Biochemist: The target is mitochondrial Cx9C motif-containing protein 4 from leotiomyceta: MVSRANTSAWNAADSPQGVKDDLKTDPPCHSRACAIQDCLQKSNYSEDKCRSQVDALYECCNEFYKQNGDSASTVSCPKVSLLRLKMKQRAQGL

The starting design is a 70-residue minibinder: SEEERKRILREAYEEVRREIDELLRRGKLTRESAEEVVRRYMRKYRRYLKPEDKEDFNVIRAIALLMVDQ

Folding the sequences together gives this model.
Amino acid sequence: MVSRANTSAWNAADSPQGVKDDLKTDPPCHSRACAIQDCLQKSNYSEDKCRSQVDALYECCNEFYKQNGDSASTVSCPKVSLLRLKMKQRAQGL
Amino acid sequence: SEEERKRILREAYEEVRREIDELLRRGKLTRESAEEVVRRYMRKYRRYLKPEDKEDFNVIRAIALLMVDQ
Repeated sequence: MVSRANTSAWNAADSPQGVKDDLKTDPPCHSRACAIQDCLQKSNYSEDKCRSQVDALYECCNEFYKQNGDSASTVSCPKVSLLRLKMKQRAQGL
Repeated sequence: SEEERKRILREAYEEVRREIDELLRRGKLTRESAEEVVRRYMRKYRRYLKPEDKEDFNVIRAIALLMVDQ
């Protein structure tokens, strides 16, 4: 279960919106990682059908490292060097 | 207790992630090796798992797949 119900779908006061709320979960960015797994399961693990979910995770991970430093970690995010490579590749079309 | 169970599982998630990072560092992270690490830890901690905890291991596997170069 994507962490208890109060954070899985919505909070009426905090509809799915900015990355700030997703940085406060334990682990940080967990809801966006869950969204990727949910998309993969529904698409028979077709990663190219889940590009928007992956991009959303990378946005959260980028802000995570910006706020916490490159030495920080969360299980939801690639290490910073790989994150930056992947984001550069996706901005170029892959 | 439920708090202790969750603490134990959080440590397990960190261990899984450390092994995945090591495989990546060594150039040995593949879909298959990531799945094997996750499966091994799910077996090791099976007495602590509820159905929702199994999904968190699946999430870690999904993140590992993003880290695979191919």

Where does it sit?

Structural biologist: Its third helix lies against the target's helices, around A33, Q37 and V54, and both its first and third helices meet the target loop from S73 to K79. Every structure and binding effect here is computed, with nothing made or measured.

Biochemist: Binder D56 hydrogen-bonds to target H30, and binder V59 rests against target A33, C34 and Q37. Do D56S and V59R make a weaker binder?

Structural biologist: Yes, a far weaker one is predicted, with no reliable pose. Arginine may crowd valine's space, and serine may fall short of the histidine.

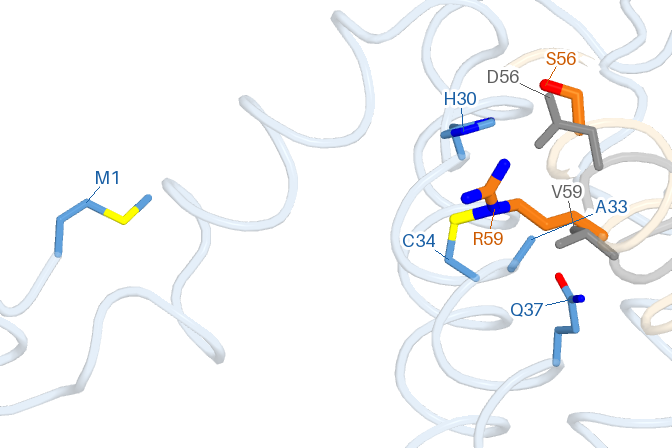
V59R and D56S near target H30, A33, C34 and Q37, with old side chains gray, new ones orange and target residues blue. Each close-up shows one of several predicted models, with close polar atoms joined by dashes; only those that persist from model to model count as bonds in the text.

Biochemist: Binder E55 grazes target Q37 and Q41, while binder I63 contacts target A33 and S76. Would dropping the E55V, I63K mutant mean missing a better binder?

Structural biologist: No, drop it; predicted binding declines sharply. No convincing complex emerges, perhaps because lysine buries a charge where isoleucine fits.

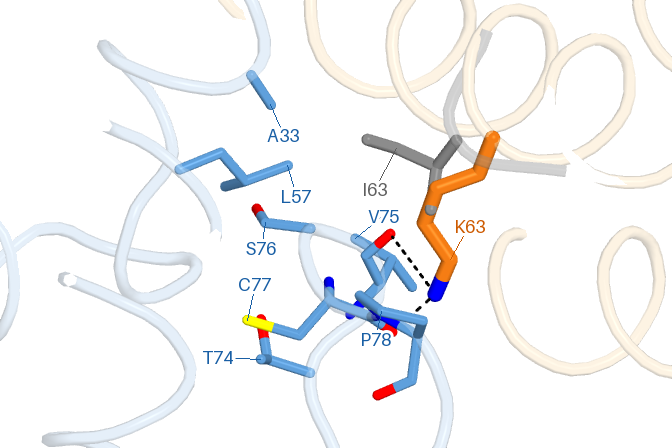
I63K beside target A33, L57 and S76.

Biochemist: Binder R10 skims target D26, and binder R17 touches target V75 and hydrogen-bonds to the backbone of T74, V75 and C77. Binder N58 meets target Q37, and binder M67 meets target P78 and L82. Do R10K, R17K, N58H and M67E leave affinity intact?

Structural biologist: Predicted affinity actually increases, making this the current lead. K10 forms a salt bridge with target D26, K17 keeps the V75 contact and C77 bond, and H58 stays against Q37. E67 preserves methionine's contacts and adds a hydrogen bond to the target's K79 backbone. Binder I63 also gains target C77 and P78, and binder L65 gains target Y45. The new polar pairings plausibly help, though no mutation is isolated.

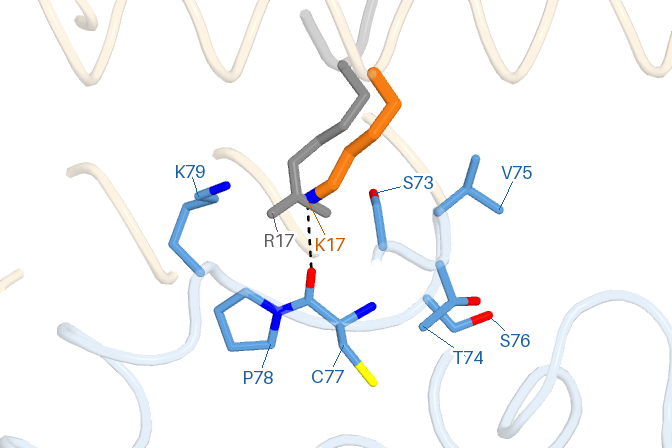
R17K beside target T74, V75 and C77.

Biochemist: Binder K6 contacts target A9, which binder L9 only brushes. K10 has its salt bridge, and I63 sits among target A33, S76, C77 and P78. Do K6R, L9D, K10M and I63R weaken binding?

Structural biologist: Yes, greatly, according to the prediction, and the placement becomes uncertain. Methionine cannot form the salt bridge, and position 63 again receives a probably unwelcome charge.

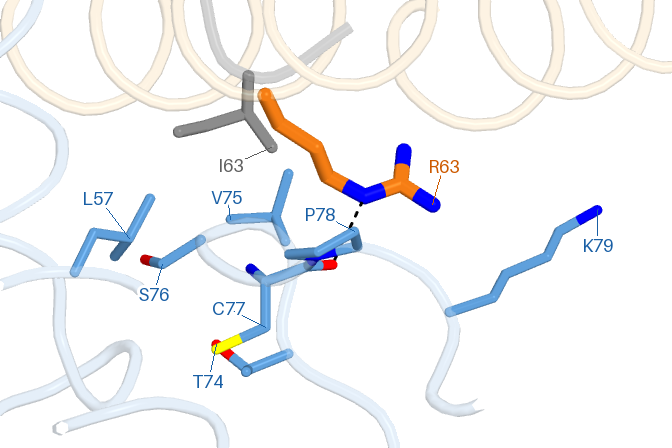
I63R near target L57, S76, C77 and P78.

Biochemist: Binder L9 and E14 brush target A9 and V75 respectively, K17 holds the target loop, and L66 lightly touches target I36, E47, V54, L57 and L82. Would I miss an improvement by skipping L9F, E14W, K17L and L66A?

Structural biologist: No, modelled binding falls steeply, without a dependable pose. Leucine cannot reproduce lysine's hydrogen bond, and alanine may leave a largely nonpolar patch uncovered.

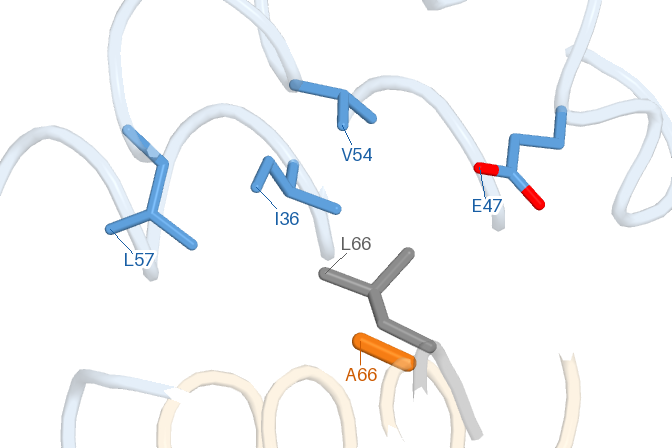
L66A, overlaid on the current lead's pose, near target I36, E47, V54 and L57.

Biochemist: Binder E14 and K17 both lie by target V75, with K17 bonded to the C77 backbone. Does affinity survive E14Q and K17I?

Structural biologist: No, computed affinity drops heavily, leaving the contacts uncertain. The loop's backbone probably favors a long hydrogen-bond donor at binder position 17, which isoleucine cannot supply.

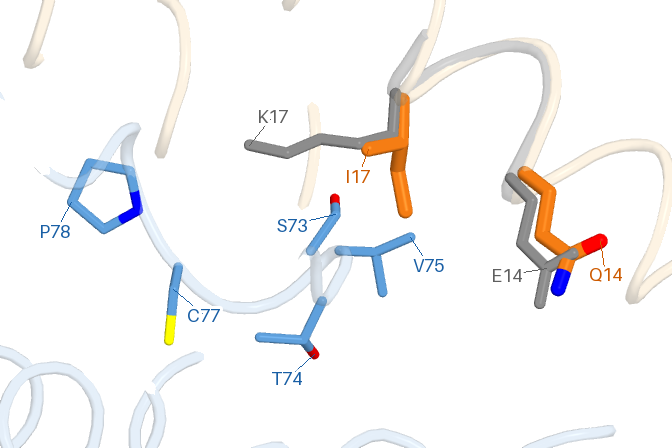
K17I and E14Q near target T74, V75 and C77.

Biochemist: Binder E2 grazes target T7, while binder D56 hydrogen-bonds to target S8 and H30 and leans on W10. Is the E2P, D56V mutant weaker?

Structural biologist: Yes, it is predicted to be much weaker. P2 has no lasting contact, and V56 merely rests against target H30. The binder shifts: its E55, I63 and L66 gain target C34, L57 and I36 respectively, but V59 and A62 lose Q37, and R61 loses its bond to Y45. Aspartate's hydrogen bonds may help set the orientation.

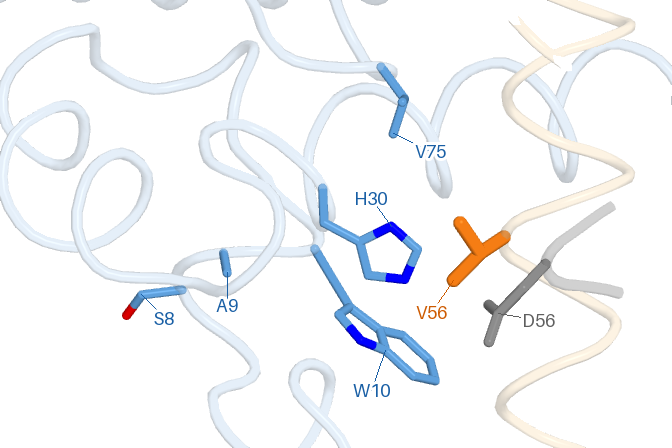
D56V near target S8, W10 and H30.

Biochemist: Binder I63 nestles between target A33 and the loop, while E67 contacts target P78, L82 and the K79 backbone. If I omit I63S with E67L, do I lose a better binder?

Structural biologist: No, expected binding is far poorer, with no trustworthy pose. Serine probably underfills the space, and leucine's side chain cannot hydrogen-bond.

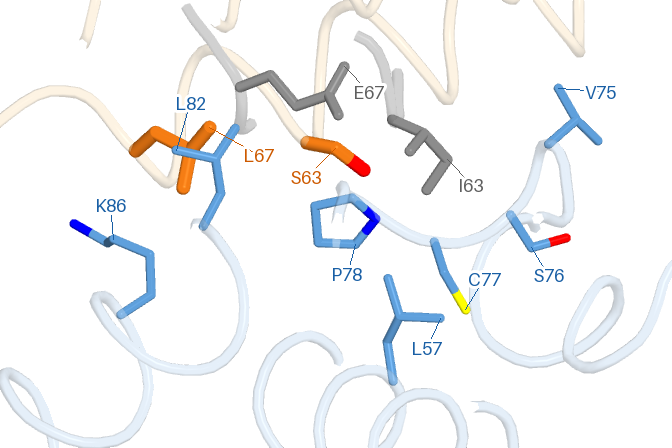
I63S and E67L near target S76, P78 and L82.

Biochemist: Binder V59 fits against target A33, C34 and Q37, and L66 skirts the patch around target V54. Do V59Y and L66E preserve affinity?

Structural biologist: No, predicted affinity plunges, and no clear arrangement emerges. Tyrosine may be too bulky, while glutamate would bring a like charge toward target E47.

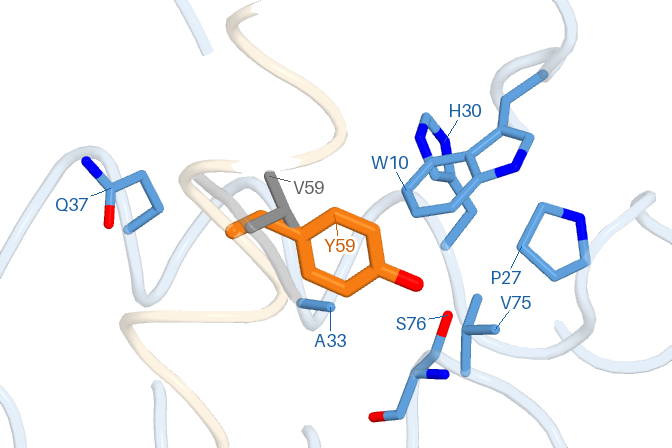
V59Y, overlaid on the current lead's pose, near target H30, A33 and Q37.

Biochemist: Binder K50, in a loop, brushes target T7. D56 bonds to target S8 and H30, and I63 and E67 both meet target P78. Do K50E, D56E, I63M and E67Q weaken the binder?

Structural biologist: Yes, it is modelled as weaker. E50 makes no steady contact, and E56 keeps target H30 but loses S8 and W10. M63 leaves the loop, touching target A33, I36 and L57, while Q67 retains only L82. A looser hold on the loop may contribute.

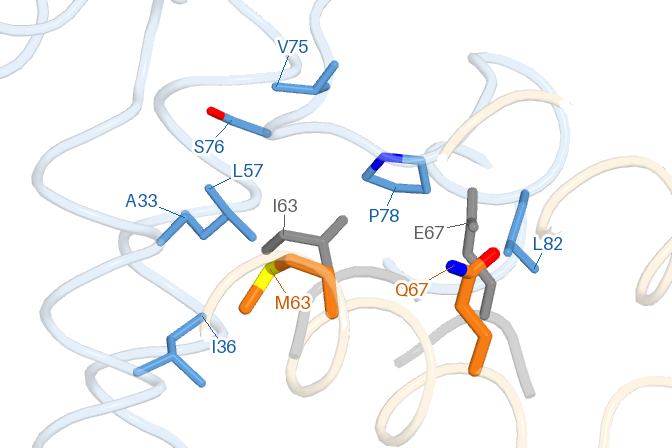
I63M and E67Q near target A33, I36, L57, P78 and L82.

Biochemist: Binder R5 bonds to the target's T7 backbone, E14 and L66 lightly touch target V75 and V54 respectively, and D69 sits near like-charged target E47. Would discarding R5Y, E14Y, L66F and D69Y cost me an improvement?

Structural biologist: No, computed binding declines severely. Without a credible pose the cause is unclear, though the aromatic rings may crowd the interface.

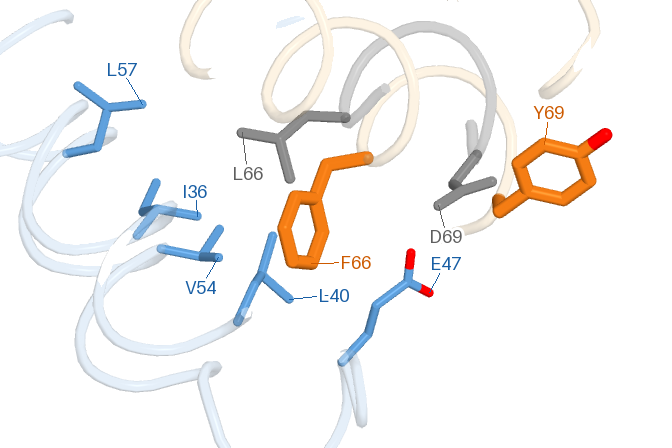
L66F and D69Y near target I36, E47 and V54.

Biochemist: Binder K10 pairs with target D26, E52 and R61 hydrogen-bond to target T7 and Y45 respectively, and A62 lies against target Q37. Is affinity intact after K10L, E52R, R61I and A62I?

Structural biologist: No, a large drop is predicted, with the pose unresolved. The salt bridge and tyrosine bond cannot survive these substitutions, and position 62 may lack room for isoleucine.

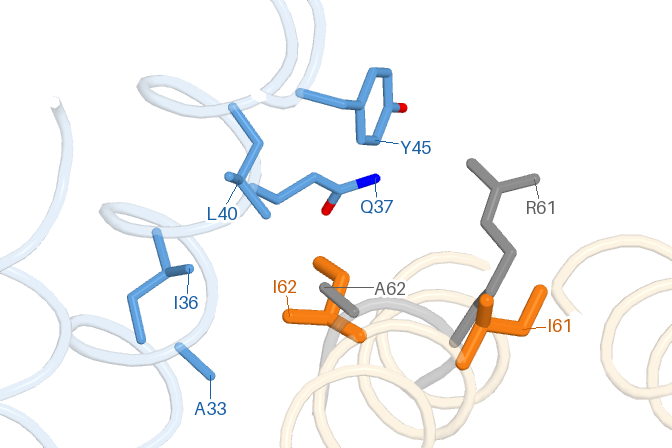
A62I and R61I near target Q37, L40 and Y45.

Biochemist: Binder I63 touches target A33, S76, C77 and P78, and D69, just past the third helix, neighbors target E47. Do I63V and D69P make binding weaker?

Structural biologist: Not weaker; stronger, in fact, in the prediction, so this becomes the current lead. V63 gives up target A33 but keeps the loop contacts, and P69 has no steady partner. Valine's compact branched shape may suit the loop, and removing aspartate may ease repulsion, but the effects cannot be separated.

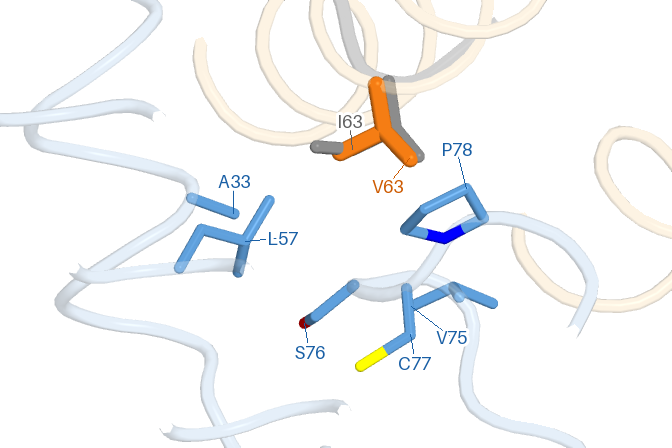
I63V beside target A33, S76, C77 and P78.

Biochemist: Binder V59 still meets target A33, C34 and Q37, and E67 meets target P78, K79 and L82. Would leaving out V59T with E67L mean missing a better binder?

Structural biologist: No, predicted binding is much worse. The binder shifts, putting T59 against target V75 and S76, while L67 touches P78, L82 and K86 without the backbone bond. The first helix makes new contacts with target S73, T74 and V75, but loses others, including the D26 salt bridge. Threonine's hydroxyl may suit valine's usual seat poorly.

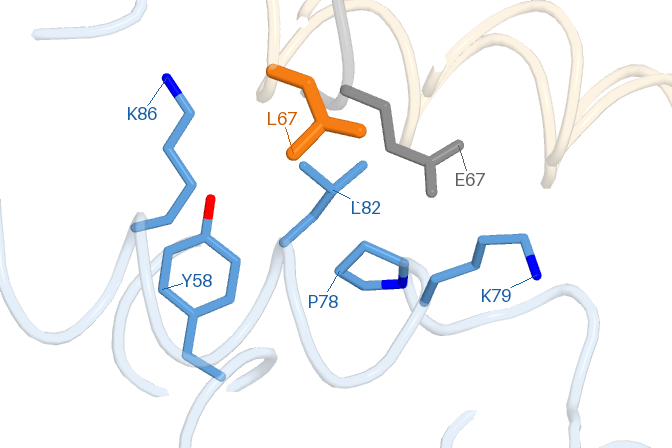
E67L near target P78, K79, L82 and K86.

Biochemist: Binder Y13 grazes target V75, V59 lies by target A33, V63 meets the loop, and L66 contacts target V54. Does affinity hold with Y13W, V59Q, V63L and L66W?

Structural biologist: No, modelled affinity falls a long way, and the binder finds no definite position. Every replacement is larger, which suggests overcrowding.

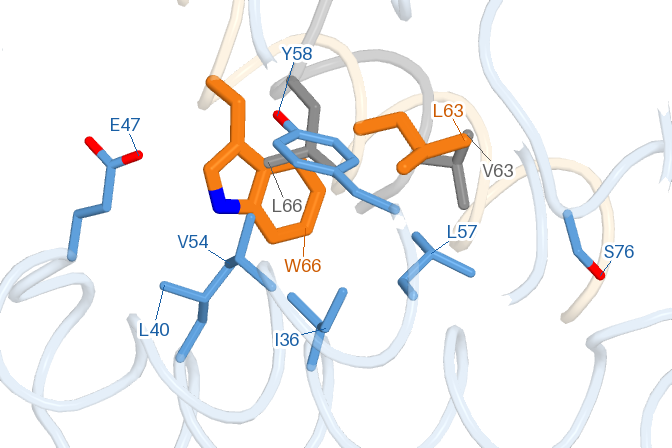
L66W and V63L near target I36, V54, L57 and S76.

Biochemist: Binder Y13 only skims target V75, and H58 rests on target Q37. Do Y13A and H58L give a weaker binder?

Structural biologist: No, a stronger one is predicted, and it becomes the current lead. A13 still skims target V75 and L58 still rests on Q37, so the contacts do not explain the gain.

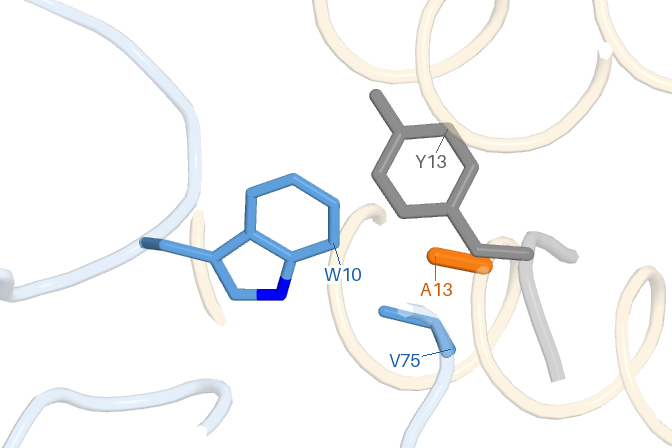
Y13A near target W10 and V75.

Biochemist: Binder K17 and E67 bond to the target backbone at C77 and K79, V59 contacts target A33, and R61 bonds to target Y45. Would I miss a better binder by dropping K17E, V59E, R61I and E67R?

Structural biologist: No, expected binding declines drastically, with no reliable complex. The charge reversals probably disrupt the backbone bonds, while E59 may bury a charge and I61 cannot bond to the tyrosine.

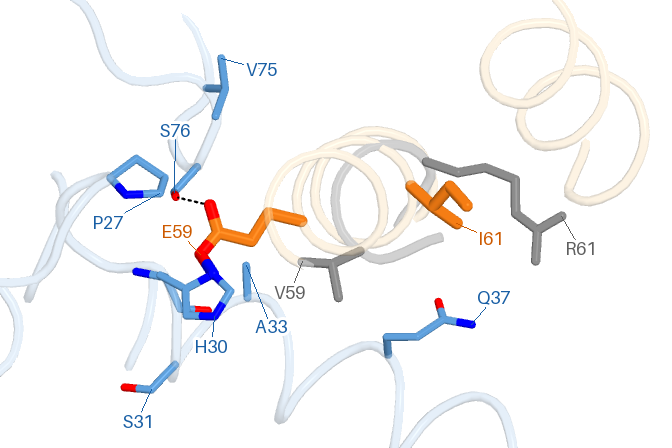
V59E and R61I near target H30, A33 and Q37.

Biochemist: Which design comes out best?

Structural biologist: The one carrying R10K, Y13A, R17K, N58L, I63V, M67E and D69P, which has a confidently modelled interface and far better predicted binding than the start: SEEERKRILKEAAEEVKREIDELLRRGKLTRESAEEVVRRYMRKYRRYLKPEDKEDFLVIRAVALLEVPQ

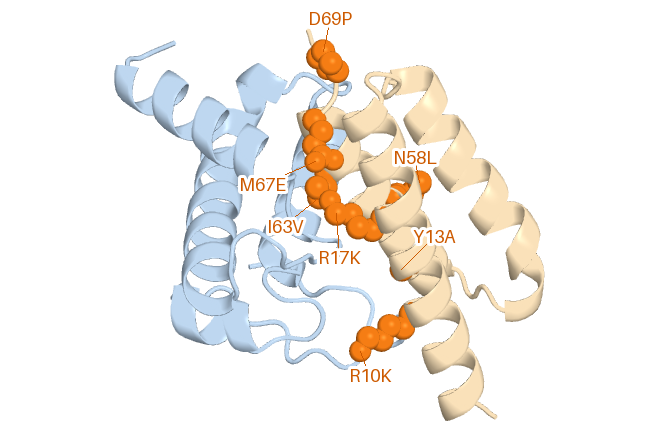
The final complex, with the target pale blue, the binder pale orange and side chains that differ from the start as orange spheres.

Biochemist: So what does this target want from a binder?

Structural biologist: The predictions favor a compact nonpolar face on the third helix: valine at 59 against target A33, C34 and Q37, alanine at 62 and leucine at 58 beside Q37, valine at 63 against the loop, and leucine at 66 by V54.

Around that face, they favor polar partners: binder K10 for target D26, D56 for target H30, R61 for target Y45, and K17 and E67 for the loop's backbone.

Because mutations come in groups, each preference is an inference. Still, the predictions argue against charge, polarity or extra bulk at 59 and 63, aromatic rings at 66, nonpolar replacements for those polar partners, and acidic side chains near target E47.